# Mutations in an antibody Fv against an ASCH domain-containing protein

The Fv covered a surface formed mostly by loops on an ASCH domain-containing protein from Alphaproteobacteria, where prolines and aromatic rings lay among charged side chains. All structures and binding effects were predicted by computation, and none was measured.

Target: MTVPPAATPCRALSIKQPWAHHIVCGRKDVENRSWNTAYRGTLLVHAARSTAEDPDLIRRLDLPLGGIVGAVDVVECVTDHPSPWFFGPIGWVLANPRPLPFTLCRGRLGLFTPDLTARQWETIAVALTAGAGAS

Starting Fv: VH: EVKLEESGAELVRPGASVTLSCAASGYIFTFYAIHWVKQPPVGGLEWIGTLMIFNNKTAYNQNFKGRATLTADKSSSTAYMELRSLTSEDSAVYYCTRLYFTQLNYLRVWVLGYWGQGTSVTVSS VL: DIQMTQSPSSLSASLGGKVTITCQSSQDIKKYIGWYQHKPGKGPRLLIHYASILAPDIPSRFSGSGSGRDYSFSISNLEPEDTATYYCLQTRSKLFTFGAGTKLELK

Predicted starting complex, target first:
Amino acid sequence: MTVPPAATPCRALSIKQPWAHHIVCGRKDVENRSWNTAYRGTLLVHAARSTAEDPDLIRRLDLPLGGIVGAVDVVECVTDHPSPWFFGPIGWVLANPRPLPFTLCRGRLGLFTPDLTARQWETIAVALTAGAGAS
Amino acid sequence: EVKLEESGAELVRPGASVTLSCAASGYIFTFYAIHWVKQPPVGGLEWIGTLMIFNNKTAYNQNFKGRATLTADKSSSTAYMELRSLTSEDSAVYYCTRLYFTQLNYLRVWVLGYWGQGTSVTVSS
Amino acid sequence: DIQMTQSPSSLSASLGGKVTITCQSSQDIKKYIGWYQHKPGKGPRLLIHYASILAPDIPSRFSGSGSGRDYSFSISNLEPEDTATYYCLQTRSKLFTFGAGTKLELK
């Protein structure tokens, strides 16, 4: 029996495009932050609304903004890592990238629990369970 | 197909500088780091340093810090290594190499998997 | 910096035999180690990564093992083309470090 994680809401992190896209597609395996976390396991990837990093690429690929776009697992936090995506000072090592249905929501600084309806959480929970089974 | 095409052989005098080039193709140049490795005529392989193309951040082997400079030109997809204050101990073949990764179920594991053909540098008077 | 102590520095072996090369790291590298074959005039060739996983198209007579600080690499059923210098490389740190190398010659 697979119980949806709706009873224990996942935390999210707001990340600017196109980096959110690169994380969800598995290209970018480290997220750099100035702060450490004890949070492990499923992290929802929230695409920030800003297009400033690469407006042309965001437009060409029609990358989603202002909502949840996927999930990863936070494996560890490190101060040194061989990935070309690590530049510190703290690297959050990410694994198991998977897309999720786009879910519009407001982002916040740091780790946050998205303010979603019960239906939205159910959709996310089903998608996370389906991805885990597909492995 | 990933390709790394290095510049031709160099003959230089002690105290001079040399700049080696590594033209990359077959992938998105800004998404990967370029590493440089020294093969001396006697002795073993020595890692020199890495450059992440996206943000120009570098890390260097202490033996080369202050003497090696890694740069890139994104528009031509070419990485460069400048070596300064050359001595006869710098006579070697120099490789550029790109990271390759294997996806383990849980983690990505990074290795040096794509290699240029090498550039021979000879330092002599 | 993570130091890699590779031994032996040279080996001489017979065709069809087996050799083992070791690398010890100065700290736990959590299997982030690769093994390379290097022949003059050619770029290094990746044989093993993550301590024990064969690279694509590498025959199973090459093998690796180990954890923590202690790692081994072996070649069985030695063939003439195995004459080369072999290196371990730690990739636990952004600052990569090669072992000093092991020169293998076949009789």
């Amino acid at each position: 029996m697979t119980v949806p994680p709706a009873a224990t809401p996942c935390r999210a992190l707001s990340i600017k495009q196109p980096w959110a896209h690169h994380i969800v597609c598995g290209r970018k395996d480290v997220e750099n932050r100035s702060w450490n976390t004890a949070y492990r396991g499923t992290l929802l990837v929230h695409a920030a609304r800003s297009t400033a990093e690469d407006p042309d690429l965001i437009r060409r690929l029609d990358l989603p903004l202002g909502g949840i776009v996927g999930a990863v697992d936070v494996v560890e936090c490190v101060t040194d890592h061989p990935s070309p995506w690590f530049f510190g000072p703290i690297g959050w090592v990410l694994a198991n990238p998977r897309p999720l249905p786009f879910t519009l929501c407001r982002g916040r600084l740091g780790l946050f629990t998205p303010d979603l309806t019960a239906r939205q959480w159910e959709t996310i929970a089903v998608a996370l369970t389906a991805g885990a089974g597909a492995s | 197909e990933v390709k790394l095409e290095e510049s031709g052989a160099e003959l230089v005098r002690p105290g001079a500088s040399v700049t080696l080039s590594c033209a990359a193709s077959g992938y998105i140049f800004t998404f990967y780091a370029i590493h440089w490795v020294k093969q001396p005529p006697v002795g073993g392989l020595e890692w020199i340093g890495t450059l992440m193309i996206f943000n120009n951040k570098t890390a260097y082997n202490q033996n080369f810090k202050g003497r090696a400079t890694l740069t890139a030109d994104k528009s031509s997809s070419t990485a460069y290594m400048e070596l300064r204050s050359l001595t006869s101990e710098d006579s070697a073949v120099y490789y550029c190499t790109r990271l390759y990764f294997t996806q383990l179920n849980y983690l990505r594991v990074w290795v040096l998997g794509y290699w240029g053909q090498g550039t021979s540098v000879t330092v002599s008077s | 910096d993570i130091q890699m102590t590779q031994s032996p520095s040279s080996l001489s072996a017979s065709l069809g035999g087996k050799v083992t090369i070791t690398c010890q790291s100065s700290q736990d590298i959590k299997k982030y180690i690769g093994w390379y074959q290097h022949k003059p005039g050619k770029g290094p060739r990746l044989l093993i990564h993550y301590a024990s996983i064969l690279a694509p198209d590498i025959p199973s007579r090459f093998s690796g093992s180990g954890s923590g600080r202690d790692y081994s690499f072996s070649i069985s059923n030695l063939e003439p083309e195995d004459t080369a210098t072999y290196y371990c490389l730690q990739t636990r740190s952004k600052l990569f470090t090669f072992g000093a190398g092991t020169k293998l010659e076949l009789k």

Numbering is sequential along each chain. Binder residues are marked VH or VL, and unmarked residues belong to the target. Each step was compared with its parent, the best design up to that point.

## VH Met52Trp, Phe54Leu, Tyr106Met and Trp110Gln

In the starting Fv, VH Met52 lay against Pro84, VH Phe54 met Trp19 and Phe87, and VH Tyr106 grazed the surface near Asp73. VH Trp110 hydrogen-bonded to Asp29 and covered Ser83 and Pro84. The predicted effect of replacing all four was strongly negative. The variant could not be placed reliably on the target, so its contacts offered no explanation.

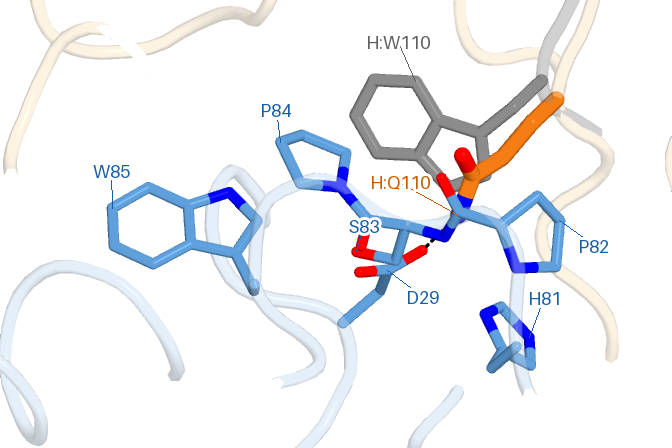
VH Trp110Gln near Asp29, Ser83 and Pro84, with the old side chain gray, the new one orange and target residues blue. The close-ups each come from a single predicted structure, whose polar contacts are dashed; only those that persist from model to model count as bonds in the text.

## VH Phe31Tyr and Phe54Asp

VH Phe31 had rested on His22 and Arg27, and VH Phe54 on Trp19 and Phe87. Predicted binding improved, and this variant became the parent. VH Tyr31 stayed against Arg27, while VH Asp54 contacted Trp19 and Trp85. More polar side chains may have suited the surroundings of positively charged Arg27, although no new polar bond appeared.

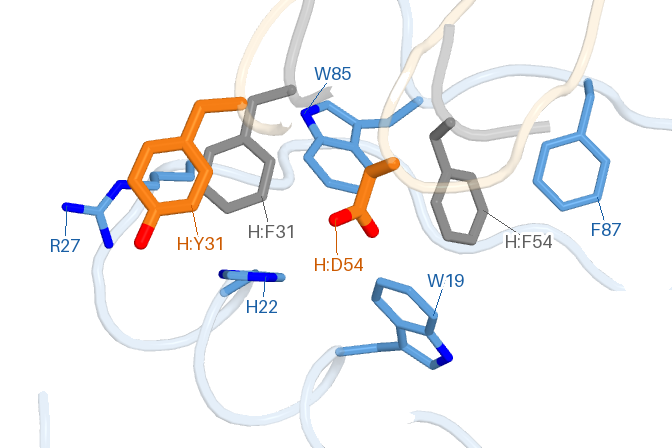
VH Phe31Tyr and Phe54Asp beside Trp19, His22, Arg27, Trp85 and Phe87.

## VH Tyr31Glu and Arg108Tyr

This step replaced VH Tyr31, against Arg27, and VH Arg108, which touched Asp29 and hydrogen-bonded to the Gly26 backbone. It was computed to be highly unfavorable. No dependable binding geometry emerged, though losing a positive charge beside Asp29 plausibly contributed.

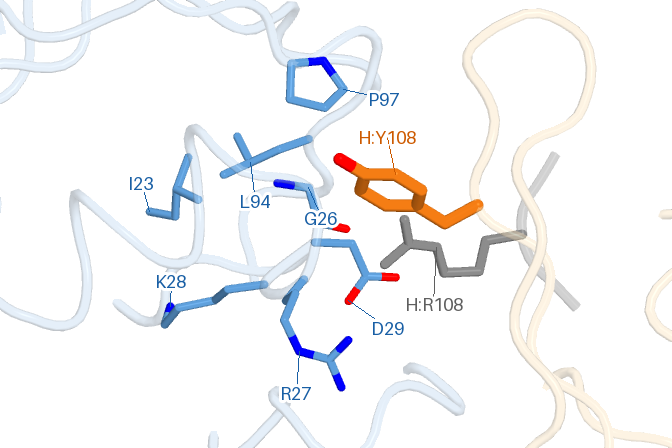
VH Arg108Tyr near Gly26, Arg27 and Asp29.

## VH Tyr31Gln and VL Arg92Trp

VH Tyr31 leaned on Arg27, whereas VL Arg92 only brushed Asp80, His81 and Pro82. With both mutated, predicted affinity was lower. VH Gln31 still reached Arg27 and VL Trp92 remained peripheral. An amide may have stacked against the arginine less well than a ring.

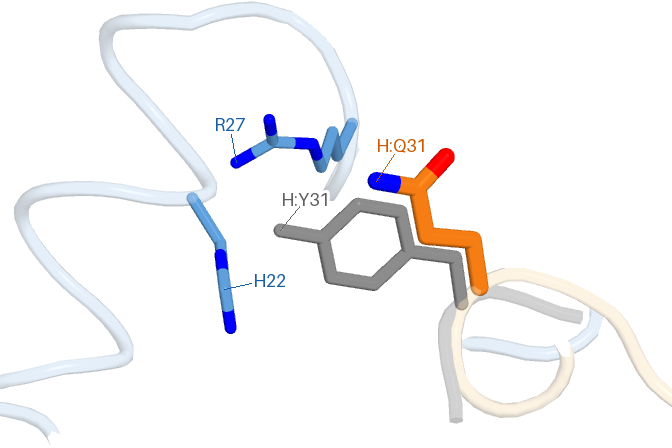
VH Tyr31Gln beside His22 and Arg27.

## VH Ala33Asn and Asn55Trp, VL Ser93Thr and Phe96Trp

VH Ala33 and VH Asn55 lightly touched Pro84 and Phe87, respectively. VL Ser93 hydrogen-bonded to Asp80, and VL Phe96 sat on Pro82. The four mutations were predicted to be strongly deleterious.

VH Trp55 spread across Trp19, His22, Arg27 and Trp85, and other VH residues gained bonds to Arg27. However, VL Thr93 lacked the Asp80 bond, VL Trp96 scarcely reached Pro82, and VH Trp110 lost its Asp29 bond. These losses apparently outweighed the gains.

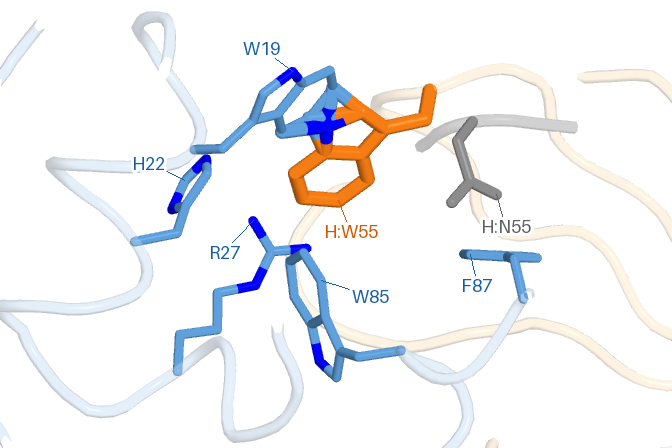
VH Asn55Trp among Trp19, His22, Arg27, Trp85 and Phe87.

## VH Tyr31Arg and Asp54Gly

In the parent, VH Tyr31 contacted Arg27 and VH Asp54 contacted Trp19 and Trp85. Replacing them reduced predicted binding. VH Arg31 brought a like charge close to Arg27, and VH Gly54 made no lasting contact. Repulsion and lost packing were both plausible causes.

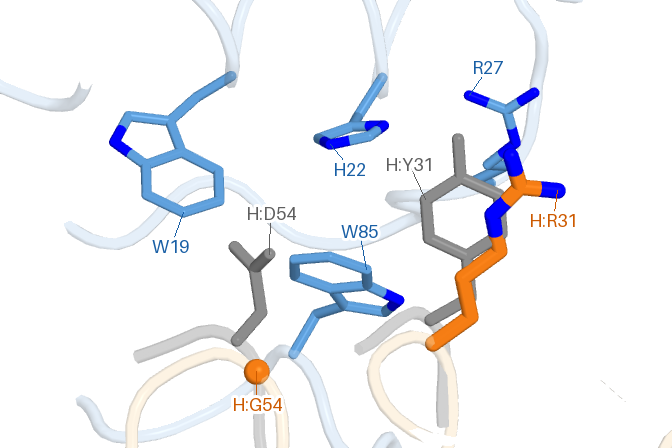
VH Tyr31Arg and Asp54Gly near Trp19, Arg27 and Trp85.

## VH Ala33Thr, VL Ser93Asp, Lys94Pro and Phe96Tyr

VH Ala33 grazed Pro84, VL Ser93 bonded to Asp80, and VL Phe96 covered Pro82. VL Lys94 hydrogen-bonded to the Ser83 and Phe86 backbones and, through its own backbone, to Asp80. Predicted affinity was far lower for the variant, which had no reliable docked position. Proline cannot donate the lysine's hydrogen bonds, and VL Asp93 may have repelled Asp80.

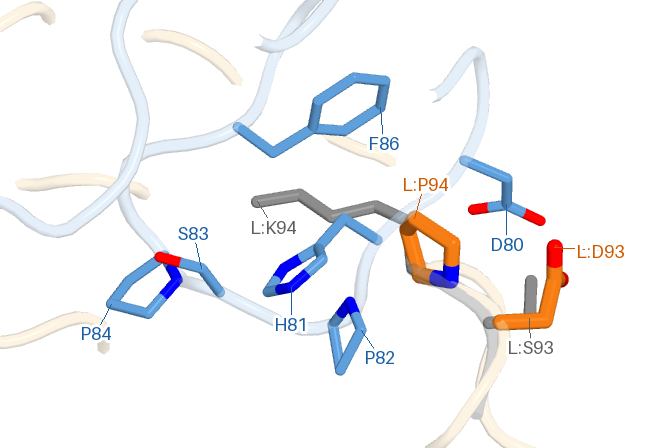
VL Lys94Pro and Ser93Asp, overlaid on the parent's pose, near Asp80, Ser83 and Phe86.

## VH Leu99Val and Trp110Phe

Both original side chains touched Pro84, and VH Trp110 also covered Pro82 and Ser83 and bonded to Asp29. The predicted effect was negative. VH Val99 fell out of steady contact, while VH Phe110 kept the loop packing but lost Asp29. Its lack of a hydrogen-bond donor probably mattered.

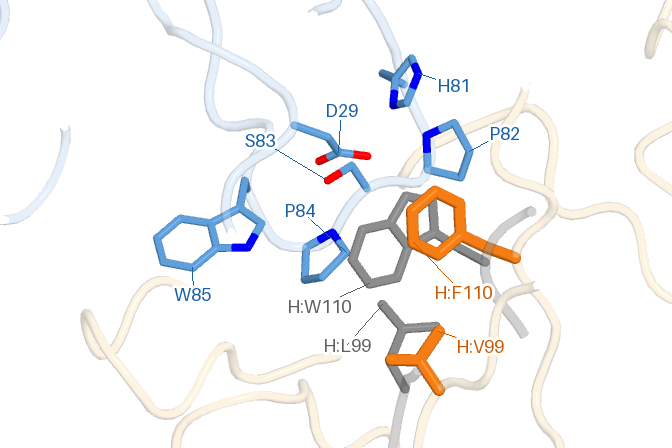
VH Trp110Phe and Leu99Val beside Asp29, Pro82, Ser83 and Pro84.

## VH Tyr31Arg and Arg108Lys

VH Tyr31 adjoined Arg27, and VH Arg108 spanned the Gly26 backbone and Asp29. Predicted binding was greatly reduced by this pair. VH Arg31 again crowded the like-charged Arg27, a likely penalty. VH Lys108 bonded to the Gly26 and Arg27 backbones and still touched Asp29, so the contacts did not explain the size of the drop.

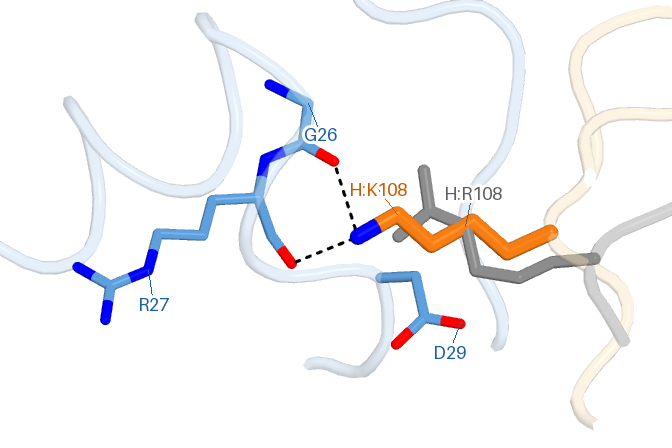
VH Arg108Lys beside Gly26, Arg27 and Asp29.

## VH Met52Asn and Trp110Tyr

VH Met52 lay against Pro84 and Trp85, while VH Trp110 linked Asp29 to the Pro82–Pro84 stretch. The pair of mutations was predicted to be beneficial and was carried forward.

VH Asn52 hydrogen-bonded to the Pro84 backbone. VH Tyr110 kept a ring on the loop and bonded to both Asp29 and Ser83, as a hydroxyl can donate and accept. Arg27 gained a salt bridge with VH Asp54 and a bond to the VH Thr30 backbone. Adding polar bonds while retaining loop packing probably underlay the gain.

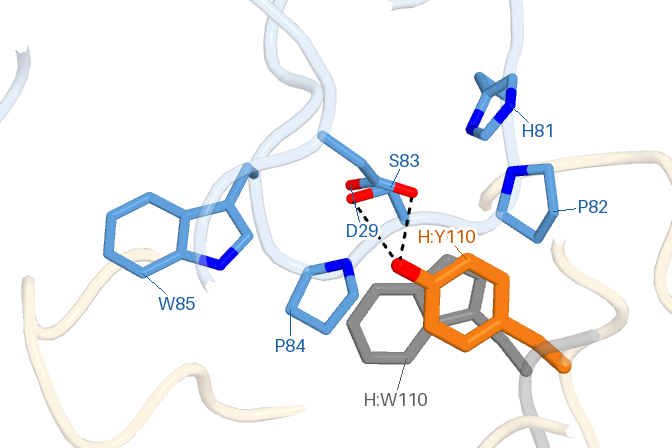
VH Trp110Tyr with Asp29, Pro82, Ser83 and Pro84.

## VH Asn52Leu and Lys57Gln, VL Lys30Arg and Ser93Gly

VH Asn52 bonded to the Pro84 backbone and VH Lys57 touched Phe87. VL Lys30 paired with Glu76, and VL Ser93 bonded to Asp80. Mutating them was computed to be unfavorable. VH Gln57 and VL Arg30 preserved their contacts, but VH Leu52 and VL Gly93 lost their hydrogen bonds, as did VL Arg92 at Asp80. The missing bonds were the likeliest cause.

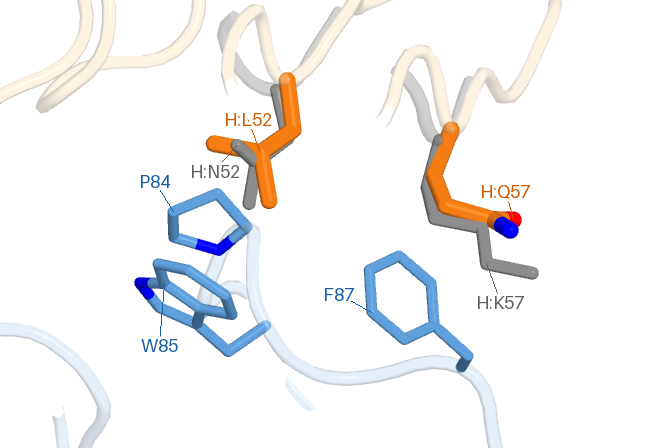
VH Asn52Leu and Lys57Gln near Pro84, Trp85 and Phe87.

## VH Tyr31Thr and VL Phe96Ile

The rings of VH Tyr31 and VL Phe96 rested on Arg27 and Pro82, respectively. Their replacement had a large negative predicted effect. Neither new side chain held a steady contact, presumably because both were too short, and the VH Thr30 bond to Arg27 disappeared.

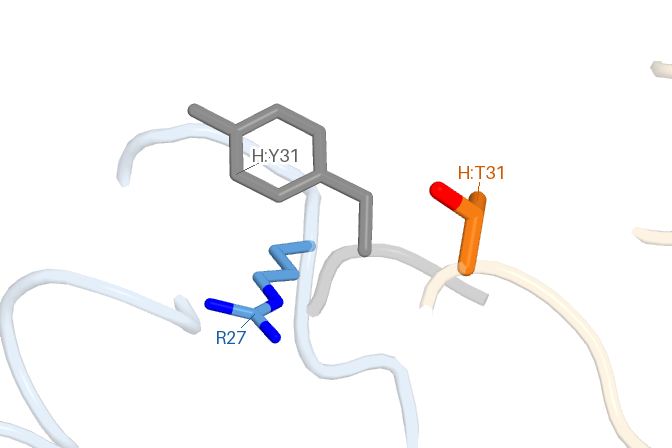
VH Tyr31Thr near Arg27.

## VH Asn55Leu, Leu99Asn and Tyr106Arg, VL Phe96Arg

VH Asn55 contacted Trp85, VH Leu99 met Pro84, VH Tyr106 grazed Ala95, and VL Phe96 covered Pro82. Predicted affinity was higher with the four mutations, making this variant the parent.

VH Leu55 nestled among Trp19, Trp85 and Phe87, and VH Arg106 formed a salt bridge with Asp73. VL Arg96 stayed on Pro82 and bonded to its backbone. Together these gains apparently outweighed the weaker contact of VH Asn99 with Pro84, although no single mutation could be credited.

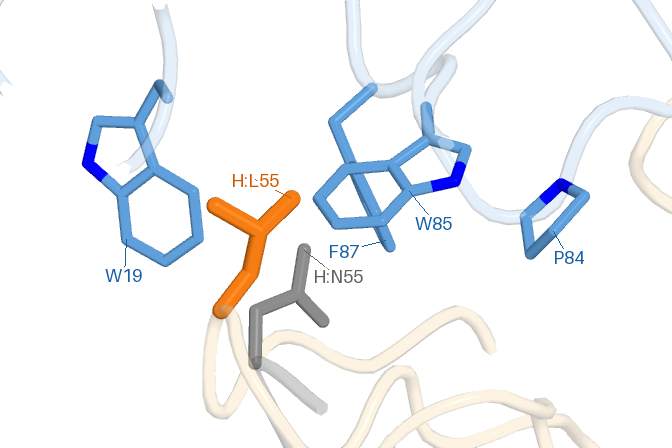
VH Asn55Leu among Trp19, Trp85 and Phe87.

## VH Asp54Tyr and VL Lys94Ser

VH Asp54 touched Trp19 and paired with Arg27. VL Lys94 bonded to Asp80, Ser83 and Phe86 and lay along Phe86 and Phe87. The step was predicted to be deleterious. VH Tyr54 gained Trp85 packing and a His22 hydrogen bond, and VL Ser94 added a bond to Asp80. These seemingly failed to offset the lost salt bridge and the lysine's reach into the loop.

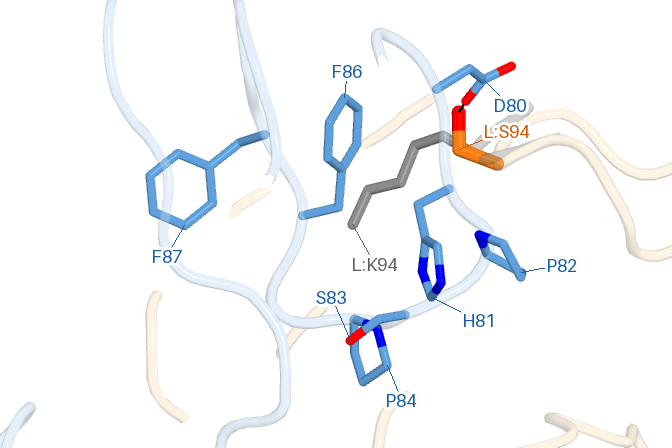
VL Lys94Ser near Asp80, Ser83, Phe86 and Phe87.

## VH Arg108Asn and Tyr110His

VH Arg108 bonded to the Gly26 backbone and formed a salt bridge with Asp29, while VH Tyr110 bonded to Asp29 and Ser83. Predicted binding was reduced in the variant. Both replacements hydrogen-bonded to Asp29, but the salt bridge and the Gly26 and Ser83 bonds vanished, as did the VL Lys94 bonds to Ser83 and Phe86. The shorter side chains probably could not sustain this network.

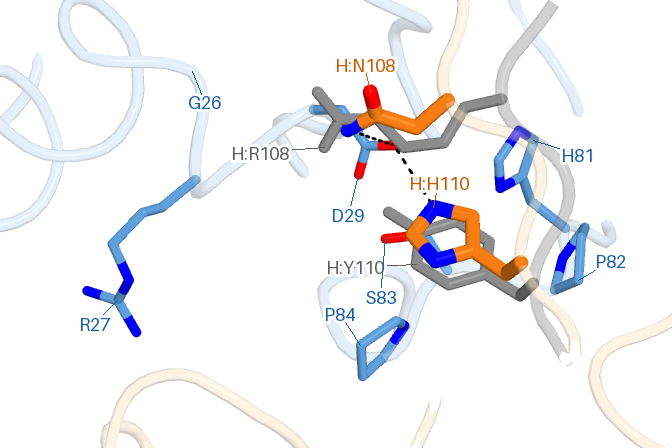
VH Tyr110His and Arg108Asn beside Gly26, Asp29, Ser83 and Pro84.

## The final design

The best design carried VH Phe31Tyr, Met52Asn, Phe54Asp, Asn55Leu, Leu99Asn, Tyr106Arg and Trp110Tyr, with VL Phe96Arg. Its predicted binding was greatly improved over the starting Fv, and its interface was modelled with confidence.

Final Fv: VH: EVKLEESGAELVRPGASVTLSCAASGYIFTYYAIHWVKQPPVGGLEWIGTLNIDLNKTAYNQNFKGRATLTADKSSSTAYMELRSLTSEDSAVYYCTRNYFTQLNRLRVYVLGYWGQGTSVTVSS VL: DIQMTQSPSSLSASLGGKVTITCQSSQDIKKYIGWYQHKPGKGPRLLIHYASILAPDIPSRFSGSGSGRDYSFSISNLEPEDTATYYCLQTRSKLRTFGAGTKLELK

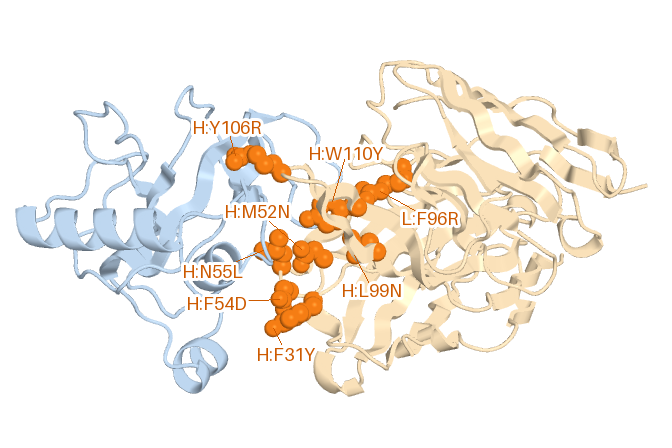
The final complex, with the target pale blue, the binder pale orange and mutated side chains as orange spheres.

## What the predictions favored

Because mutations always came in groups, preferences at individual positions remained inferences. Around Arg27, the predictions favored an aromatic ring at VH 31 and aspartate at VH 54. Asp29 was best served by arginine at VH 108 and tyrosine at VH 110, which also bonded to Gly26 and Ser83, respectively.

Along the Asp80–Phe87 loop, the favored residues made hydrogen bonds, often to the backbone: VH Asn52, VL Ser93, VL Lys94 and VL Arg96. Leucine at VH 55 suited the aromatic patch of Trp19, Trp85 and Phe87, and arginine at VH 106 complemented Asp73.

The predictions argued against placing like charges beside Arg27 or Asp80, shortening VH Arg108 or VL Lys94, and adding aromatic bulk at the expense of polar bonds.